# Nanobody replacements against an Asp23/Gls24 family protein

The target is an Asp23/Gls24 family envelope stress response protein from Chloroflexota.

Target sequence: MSEGQRVKVPPVMVIQVEDSMDVMLARNIARRAASLLGFNTASRAQVASAVASLVGIILNAGERQVINLHGLRQGIDVGIQVVCDAPWLADASPENATVALRAKMGKIMDEISLVPTAVPHIEMVLWLTAERSKQSSPPHS

Starting nanobody, numbered sequentially rather than by an antibody scheme: QLQLVESGGGLVQAGGSMRLSCAASRNLTLFVSGWHRQAPGKQRELVAKIGYRYIYYADSVKGRFTISRDNTKNTVYLQMNSLKVEDTAVYYCAAKNIFTGITYWGQGTQVTVSS

Backbone model:
Amino acid sequence: MSEGQRVKVPPVMVIQVEDSMDVMLARNIARRAASLLGFNTASRAQVASAVASLVGIILNAGERQVINLHGLRQGIDVGIQVVCDAPWLADASPENATVALRAKMGKIMDEISLVPTAVPHIEMVLWLTAERSKQSSPPHS
Amino acid sequence: QLQLVESGGGLVQAGGSMRLSCAASRNLTLFVSGWHRQAPGKQRELVAKIGYRYIYYADSVKGRFTISRDNTKNTVYLQMNSLKVEDTAVYYCAAKNIFTGITYWGQGTQVTVSS
């Protein structure tokens, strides 16, 4: 059971989302952040896909928003966190919004939730495991 | 899986007022809702839309029409004031799911403005 405090670590990257032209830049920023944290090519694509889906949600809501990406450490665990304020979800049940978000995102990230702070925000996390690292261990045969 | 039913249309004299209602079959908090209209022989056009803090009005209706939403009643309203003959159209309620991007439409309600 991980009881350590979650700490933001480098890299820290920001994506401005205003229209559909921002989707390619968003993917590229997500790949770069994941690469700097040691994620392999498949896992970089997972993070990029999650960020692209989040851009779609922002634009469907008729909103402009900022997506924040940063490294995340909890004890010995390292990962990447994606965070976006979602004020348009303030009147929704956090549970219902989380179900809809997970249905949209599928299983591309380890954690996908709406955090019901004063301004609600979407959080997504992918943990860096051996299978997701640039130097994946070969299967033990 | 979202059904929308418009009501409140009818005949009104120019300069008059009318309020349209759109009853939804479920809660609209995960949708961007709006009103479109289609005059005979013309393309359907966006009139107004409402999300959390975003409200849009077409230039032709600004200052005369007001969109609002009551999430406890699953209802979207269009208050139309200072009506003109050119506002005559079938008015359609629409709601777009913010996660899927799918838009649901009502069947429409006729608004006729007589001079």

All structures and binding outcomes here are computer predictions, not measurements.

## 1. N97L

Problem: Binder N97, in CDR3, only grazes target N60. What does a hydrophobic leucine do here?

Solution: The replacement is predicted to weaken binding, so the starting design remains the running best. Leucine also just grazes N60, and binder L30 loses contact with target A97. The added hydrophobic surface probably finds little to pack against.

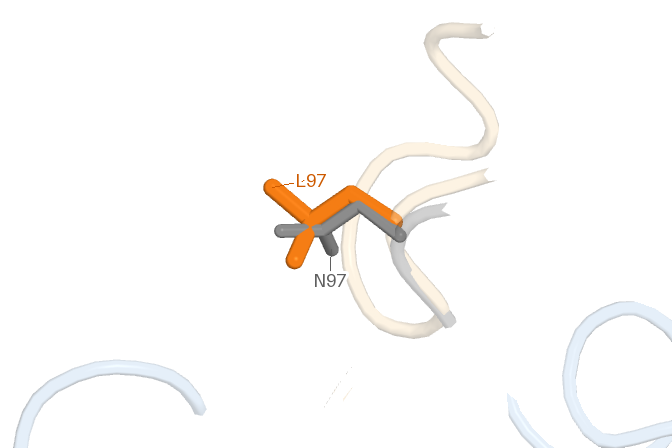
N97L, with the old side chain gray and the new one orange; target residues, blue in other close-ups, are too distant to be drawn. Each close-up shows one of several predicted models, with close polar atoms joined by dashes; the description keeps to bonds found in a majority of the models.

## 2. G101T

Problem: Binder G101, also in CDR3, brushes target N60. How does threonine compare?

Solution: The modelled interface deteriorates, and G101 stays. Threonine still only brushes N60. Binder R53 and Y54 gain contacts with target E63, but binder L30 and K96 lose their packing on target A97 and N60, respectively. The loop may need glycine's flexibility.

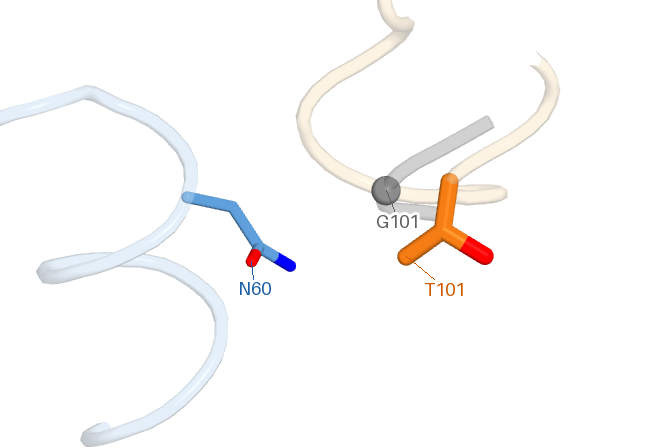
G101T beside target N60.

## 3. Y52E + N97D

Problem: Binder Y52, in CDR2, lies against target P87, W88 and A90, while binder N97 skims target N60. What if both become acidic?

Solution: The pair is predicted to be neutral and is not kept. E52 retains packing only on W88 and sits near the like charge of target D91. Binder R53 gains packing on target E63, P87 and W88, while CDR1 loses contacts with target D91 and A97. Gains and losses may cancel.

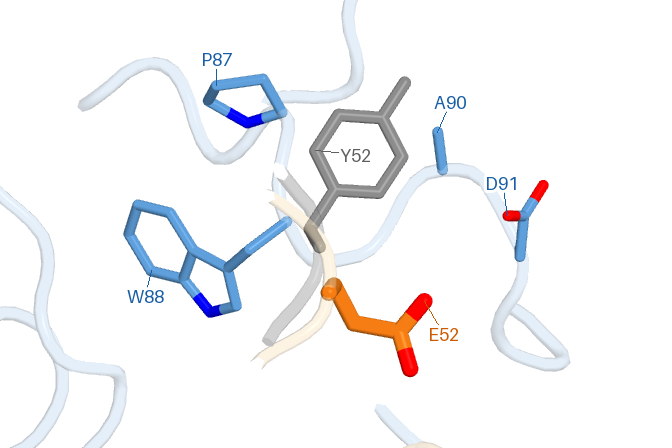
Y52E with target P87, W88, A90 and D91.

## 4. V32W

Problem: Binder V32, in CDR1, rests on target A61. What happens with tryptophan?

Solution: This mutant is predicted to impair binding severely and is dropped. W32 hydrogen-bonds to the A61 backbone and touches target A61 and G62, but binder T29 and L30 lose contacts with target D91, A92 and A97. The bulky ring probably displaces the neighbouring part of CDR1.

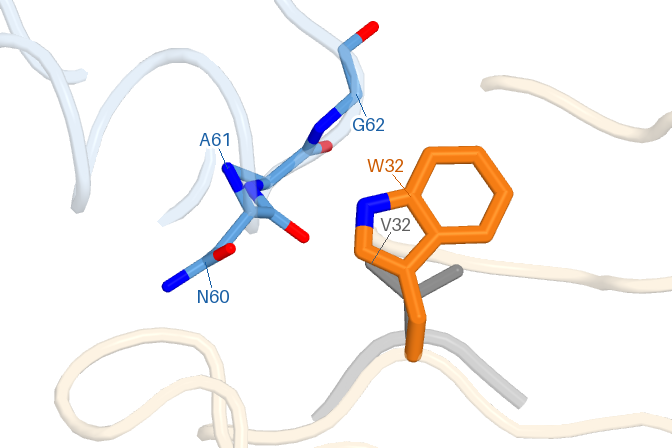
V32W with target N60, A61 and G62.

## 5. T29M

Problem: Binder T29, in CDR1, sits against target D91 and A92. How does the longer methionine fare?

Solution: It is predicted to be strongly deleterious, so T29 stays. M29 touches D91 but not A92, and binder L30 leaves target A97. A short side chain may let CDR1 lie closer to this target loop.

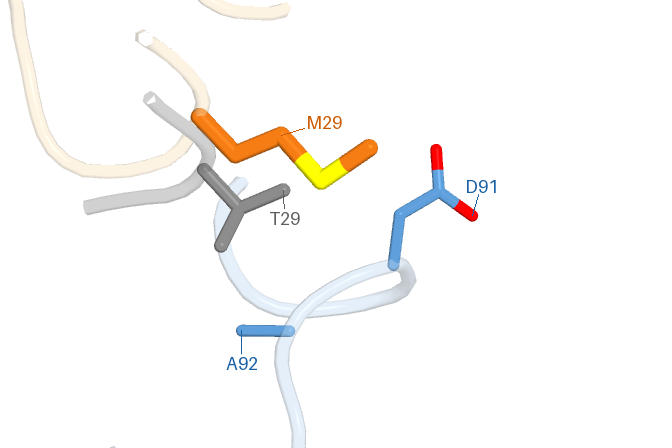
T29M with target D91 and A92.

## 6. N97D

Problem: Binder N97 makes only glancing contact with target N60. What does aspartate do on its own?

Solution: N97D is predicted to improve binding and becomes the running best. The contact with N60 remains marginal and does not explain the gain. The result suggests that Y52E offset this benefit in mutant 3.

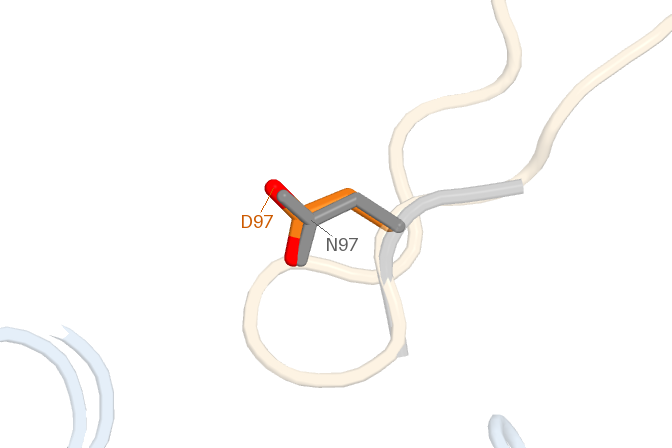
N97D, with no target residue near enough to be drawn.

## 7. G101K

Problem: Binder G101 hardly reaches target N60. What follows from placing a long, positive lysine here?

Solution: The replacement is predicted to diminish binding and is set aside. K101 packs against target A61, hydrogen-bonds to its backbone and forms a salt bridge with target E63. However, the binder shifts, and CDR1 trades contacts with target A92 and A97 for others with A100 and D91. As with threonine, losing glycine may distort CDR3.

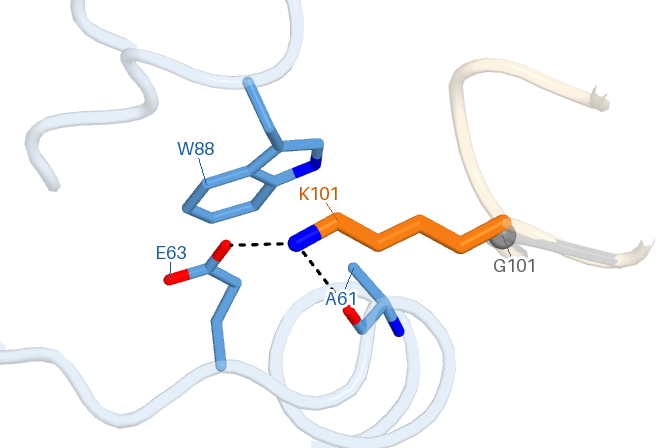
G101K with target A61, E63 and W88, the old binder laid onto the new pose.

## 8. Y52T

Problem: In the running best, binder Y52 covers target P87, W88, A90 and D91. What if threonine replaces the ring?

Solution: The change is predicted to be neutral and is not carried forward. T52 still touches W88 and D91 and hydrogen-bonds to the W88 backbone. Binder R53 gains a salt bridge with target E63, while binder F99 loses packing on target K104. The new polar contacts may compensate for the lost packing.

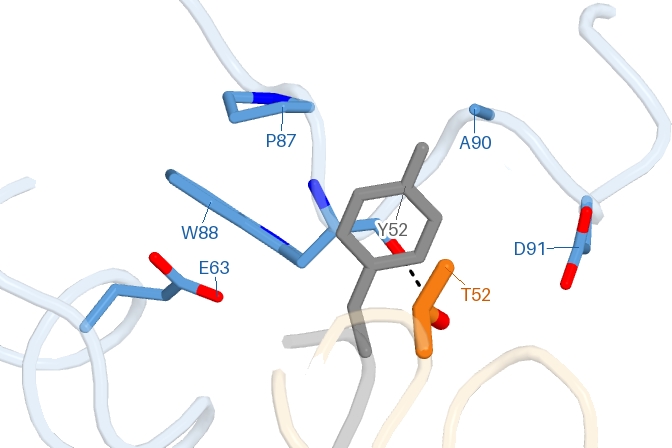
Y52T with target E63, P87, W88, A90 and D91.

## 9. Y56D

Problem: Binder Y56, in CDR2, has no lasting contact with the target. Does aspartate make a difference?

Solution: Predicted binding is essentially unchanged, and the running best keeps Y56. D56 does not engage the target either, so this position probably lies outside the interface.

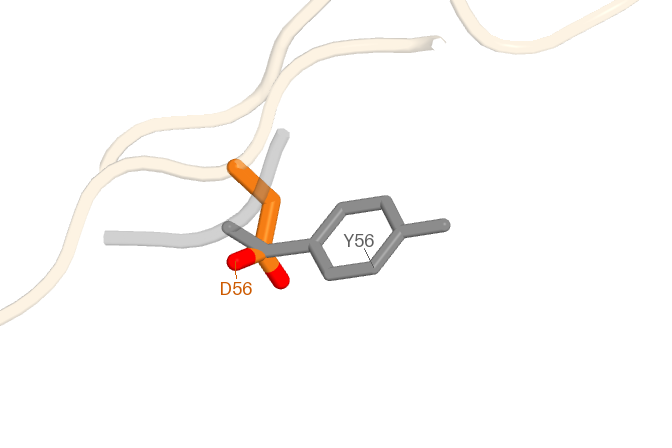
Y56D, with no target residue near enough to be drawn.

## 10. Y52N

Problem: Binder Y52 still lies across target P87, W88, A90 and D91. How does asparagine compare?

Solution: Y52N is predicted to strengthen binding and joins N97D in the running best. N52 touches W88 and hydrogen-bonds to its backbone. Binder R53 gains packing on target E63 and W88 and a salt bridge with E63, while binder L30 leaves target A92. Threonine made similar contacts without a predicted gain, so these do not fully explain asparagine's advantage.

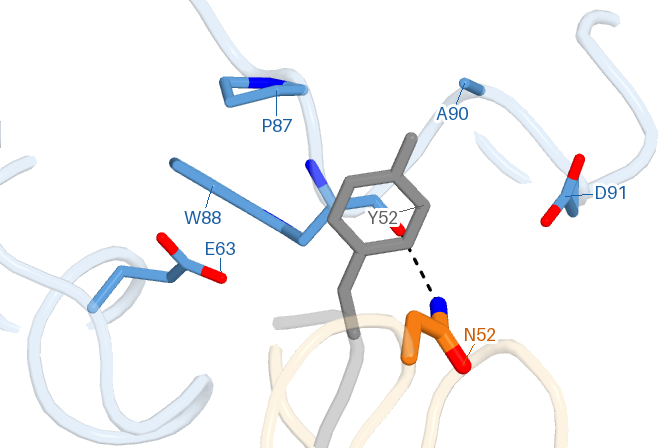
Y52N with target E63, P87, W88, A90 and D91.

## 11. F99W

Problem: Binder F99, in CDR3, nestles among target I57, L89, A100 and L101. How does this hydrophobic patch receive a larger ring?

Solution: The modelled interface deteriorates sharply, and F99 is retained. W99 keeps those neighbours, adds target A97 and makes a backbone hydrogen bond to target K104. Yet binder L30 loses A97, and binder K96 loses its hydrogen bond to target N60. Tryptophan may be too large to fit without disturbing nearby contacts.

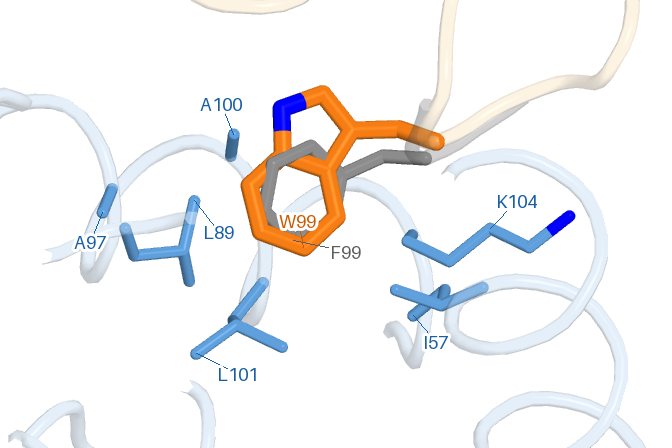
F99W with target I57, L89, A97, A100, L101 and K104.

## 12. R53K

Problem: Binder R53, in CDR2, touches target E63, P87 and W88 and forms a salt bridge with E63. What does lysine, with the same charge, do?

Solution: Lysine is predicted to weaken binding, so arginine stays. K53 keeps P87 and W88 but loses E63 altogether. Arginine's longer reach and broad, hydrogen-bonding guanidinium group probably matter beyond charge alone.

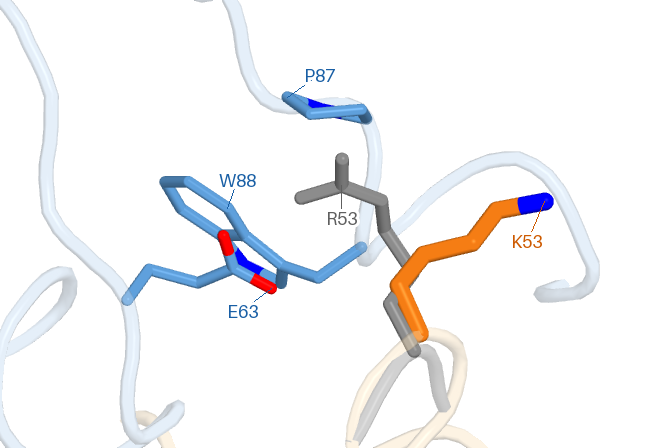
R53K with target E63, P87 and W88.

## 13. G51V

Problem: Binder G51, in CDR2, makes no consistent target contact. What does valine change?

Solution: This mutant is predicted to be neutral and is not adopted. V51 reaches target W88, binder T29 and N52 gain target D91, and N52 moves its hydrogen bond to the backbone of target P87. Binder R53 loses its salt bridge with target E63, which may offset the added packing.

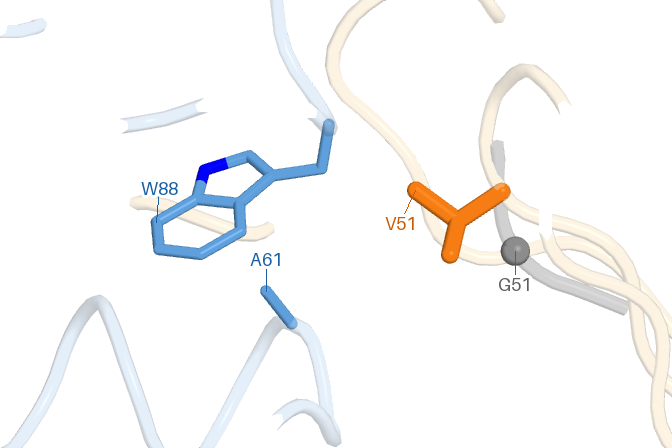
G51V with target A61 and W88.

## 14. T29F + F99G

Problem: Binder T29 now touches target A92, and binder F99 contacts target I57, L89, A100 and L101. What if the first gains a ring and the second loses its side chain?

Solution: The pair is predicted to diminish binding drastically, leaving the running best unchanged. The binder cannot be placed reliably, so no new contacts can be described. Uncovering the hydrophobic patch is a plausible cause, but so is bulk at position 29, given T29M.

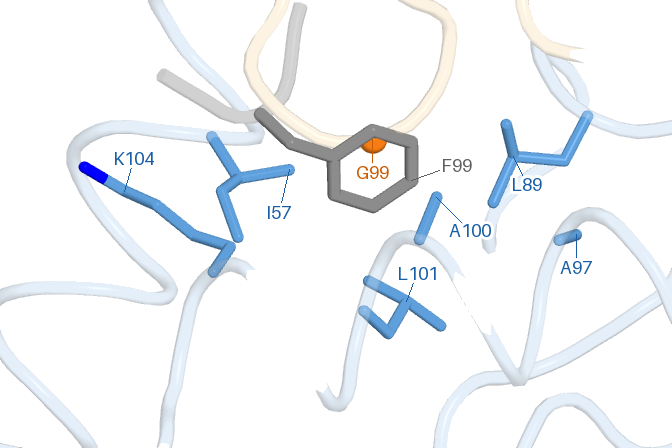
F99G with target I57, L89, A97, A100, L101 and K104.

## 15. N52G + I102V

Problem: Binder N52 touches target W88 and hydrogen-bonds to its backbone, while binder I102, in CDR3, has no stable target contact. What happens when both shrink?

Solution: Together they are predicted to boost binding, and both enter the running best. Binder G52 and R53 form backbone-to-backbone hydrogen bonds with target W88 and P87, respectively. R53 gains target A90 but gives up target E63 and its packing on W88, and binder T29 regains target D91. V102 still does not engage the target. Glycine may let the backbones approach more closely, although neither replacement is tested alone.

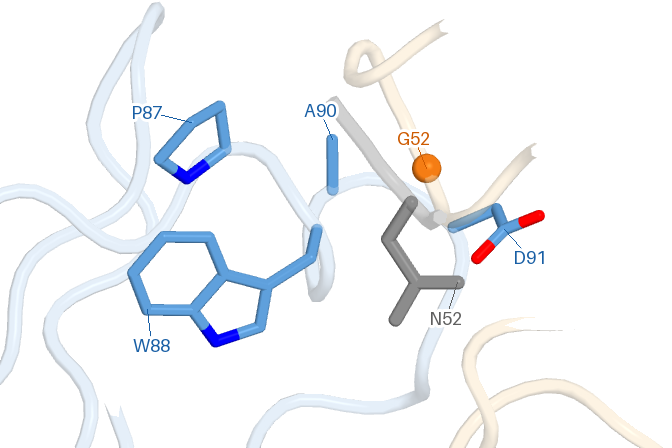
N52G with target P87, W88, A90 and D91, the old binder laid onto the new pose.

## What the predictions favor

The best design overall is mutant 15, which carries Y52G + N97D + I102V relative to the start and is predicted to bind far better.

Its sequence: QLQLVESGGGLVQAGGSMRLSCAASRNLTLFVSGWHRQAPGKQRELVAKIGGRYIYYADSVKGRFTISRDNTKNTVYLQMNSLKVEDTAVYYCAAKDIFTGVTYWGQGTQVTVSS

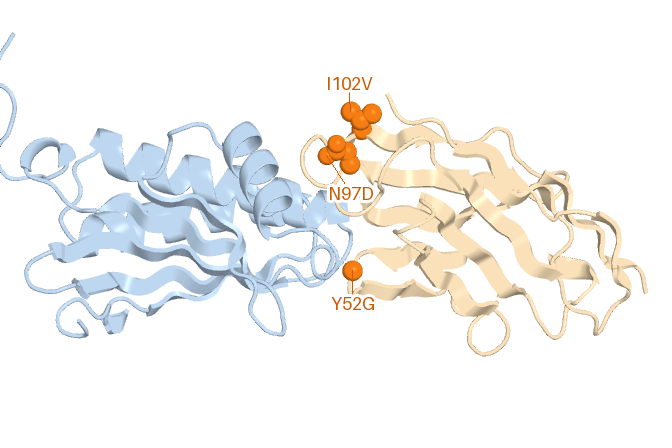
The whole final complex, with the target pale blue, the binder pale orange and the side chains that differ from the start as orange spheres.

In binder CDR3, the predictions favor phenylalanine at 99, against the hydrophobic patch of target I57, L89, A100 and L101, with binder K96 and I98 holding target N60. They also favor aspartate at 97 and glycine at 101, although both hardly touch the target.

In binder CDR2, they favor asparagine at 52 or, alongside I102V, glycine, each hydrogen-bonding to the backbone of target W88. Smaller size alone is not enough, since threonine is predicted to be neutral. Arginine is preferred to lysine at 53. In the best design it bonds to the backbones of target P87 and A118, while binder Y54 covers target G62, E63 and W88.

In binder CDR1, compact side chains are favored: T29 against target D91 and A92, and V32 against target A61. Binder L30 rests on target A97, and framework R69 and N71 add polar contacts with target D91.

The predictions argue against extra bulk at binder positions 29, 32, 99 and 101, even where the larger side chain makes new contacts of its own.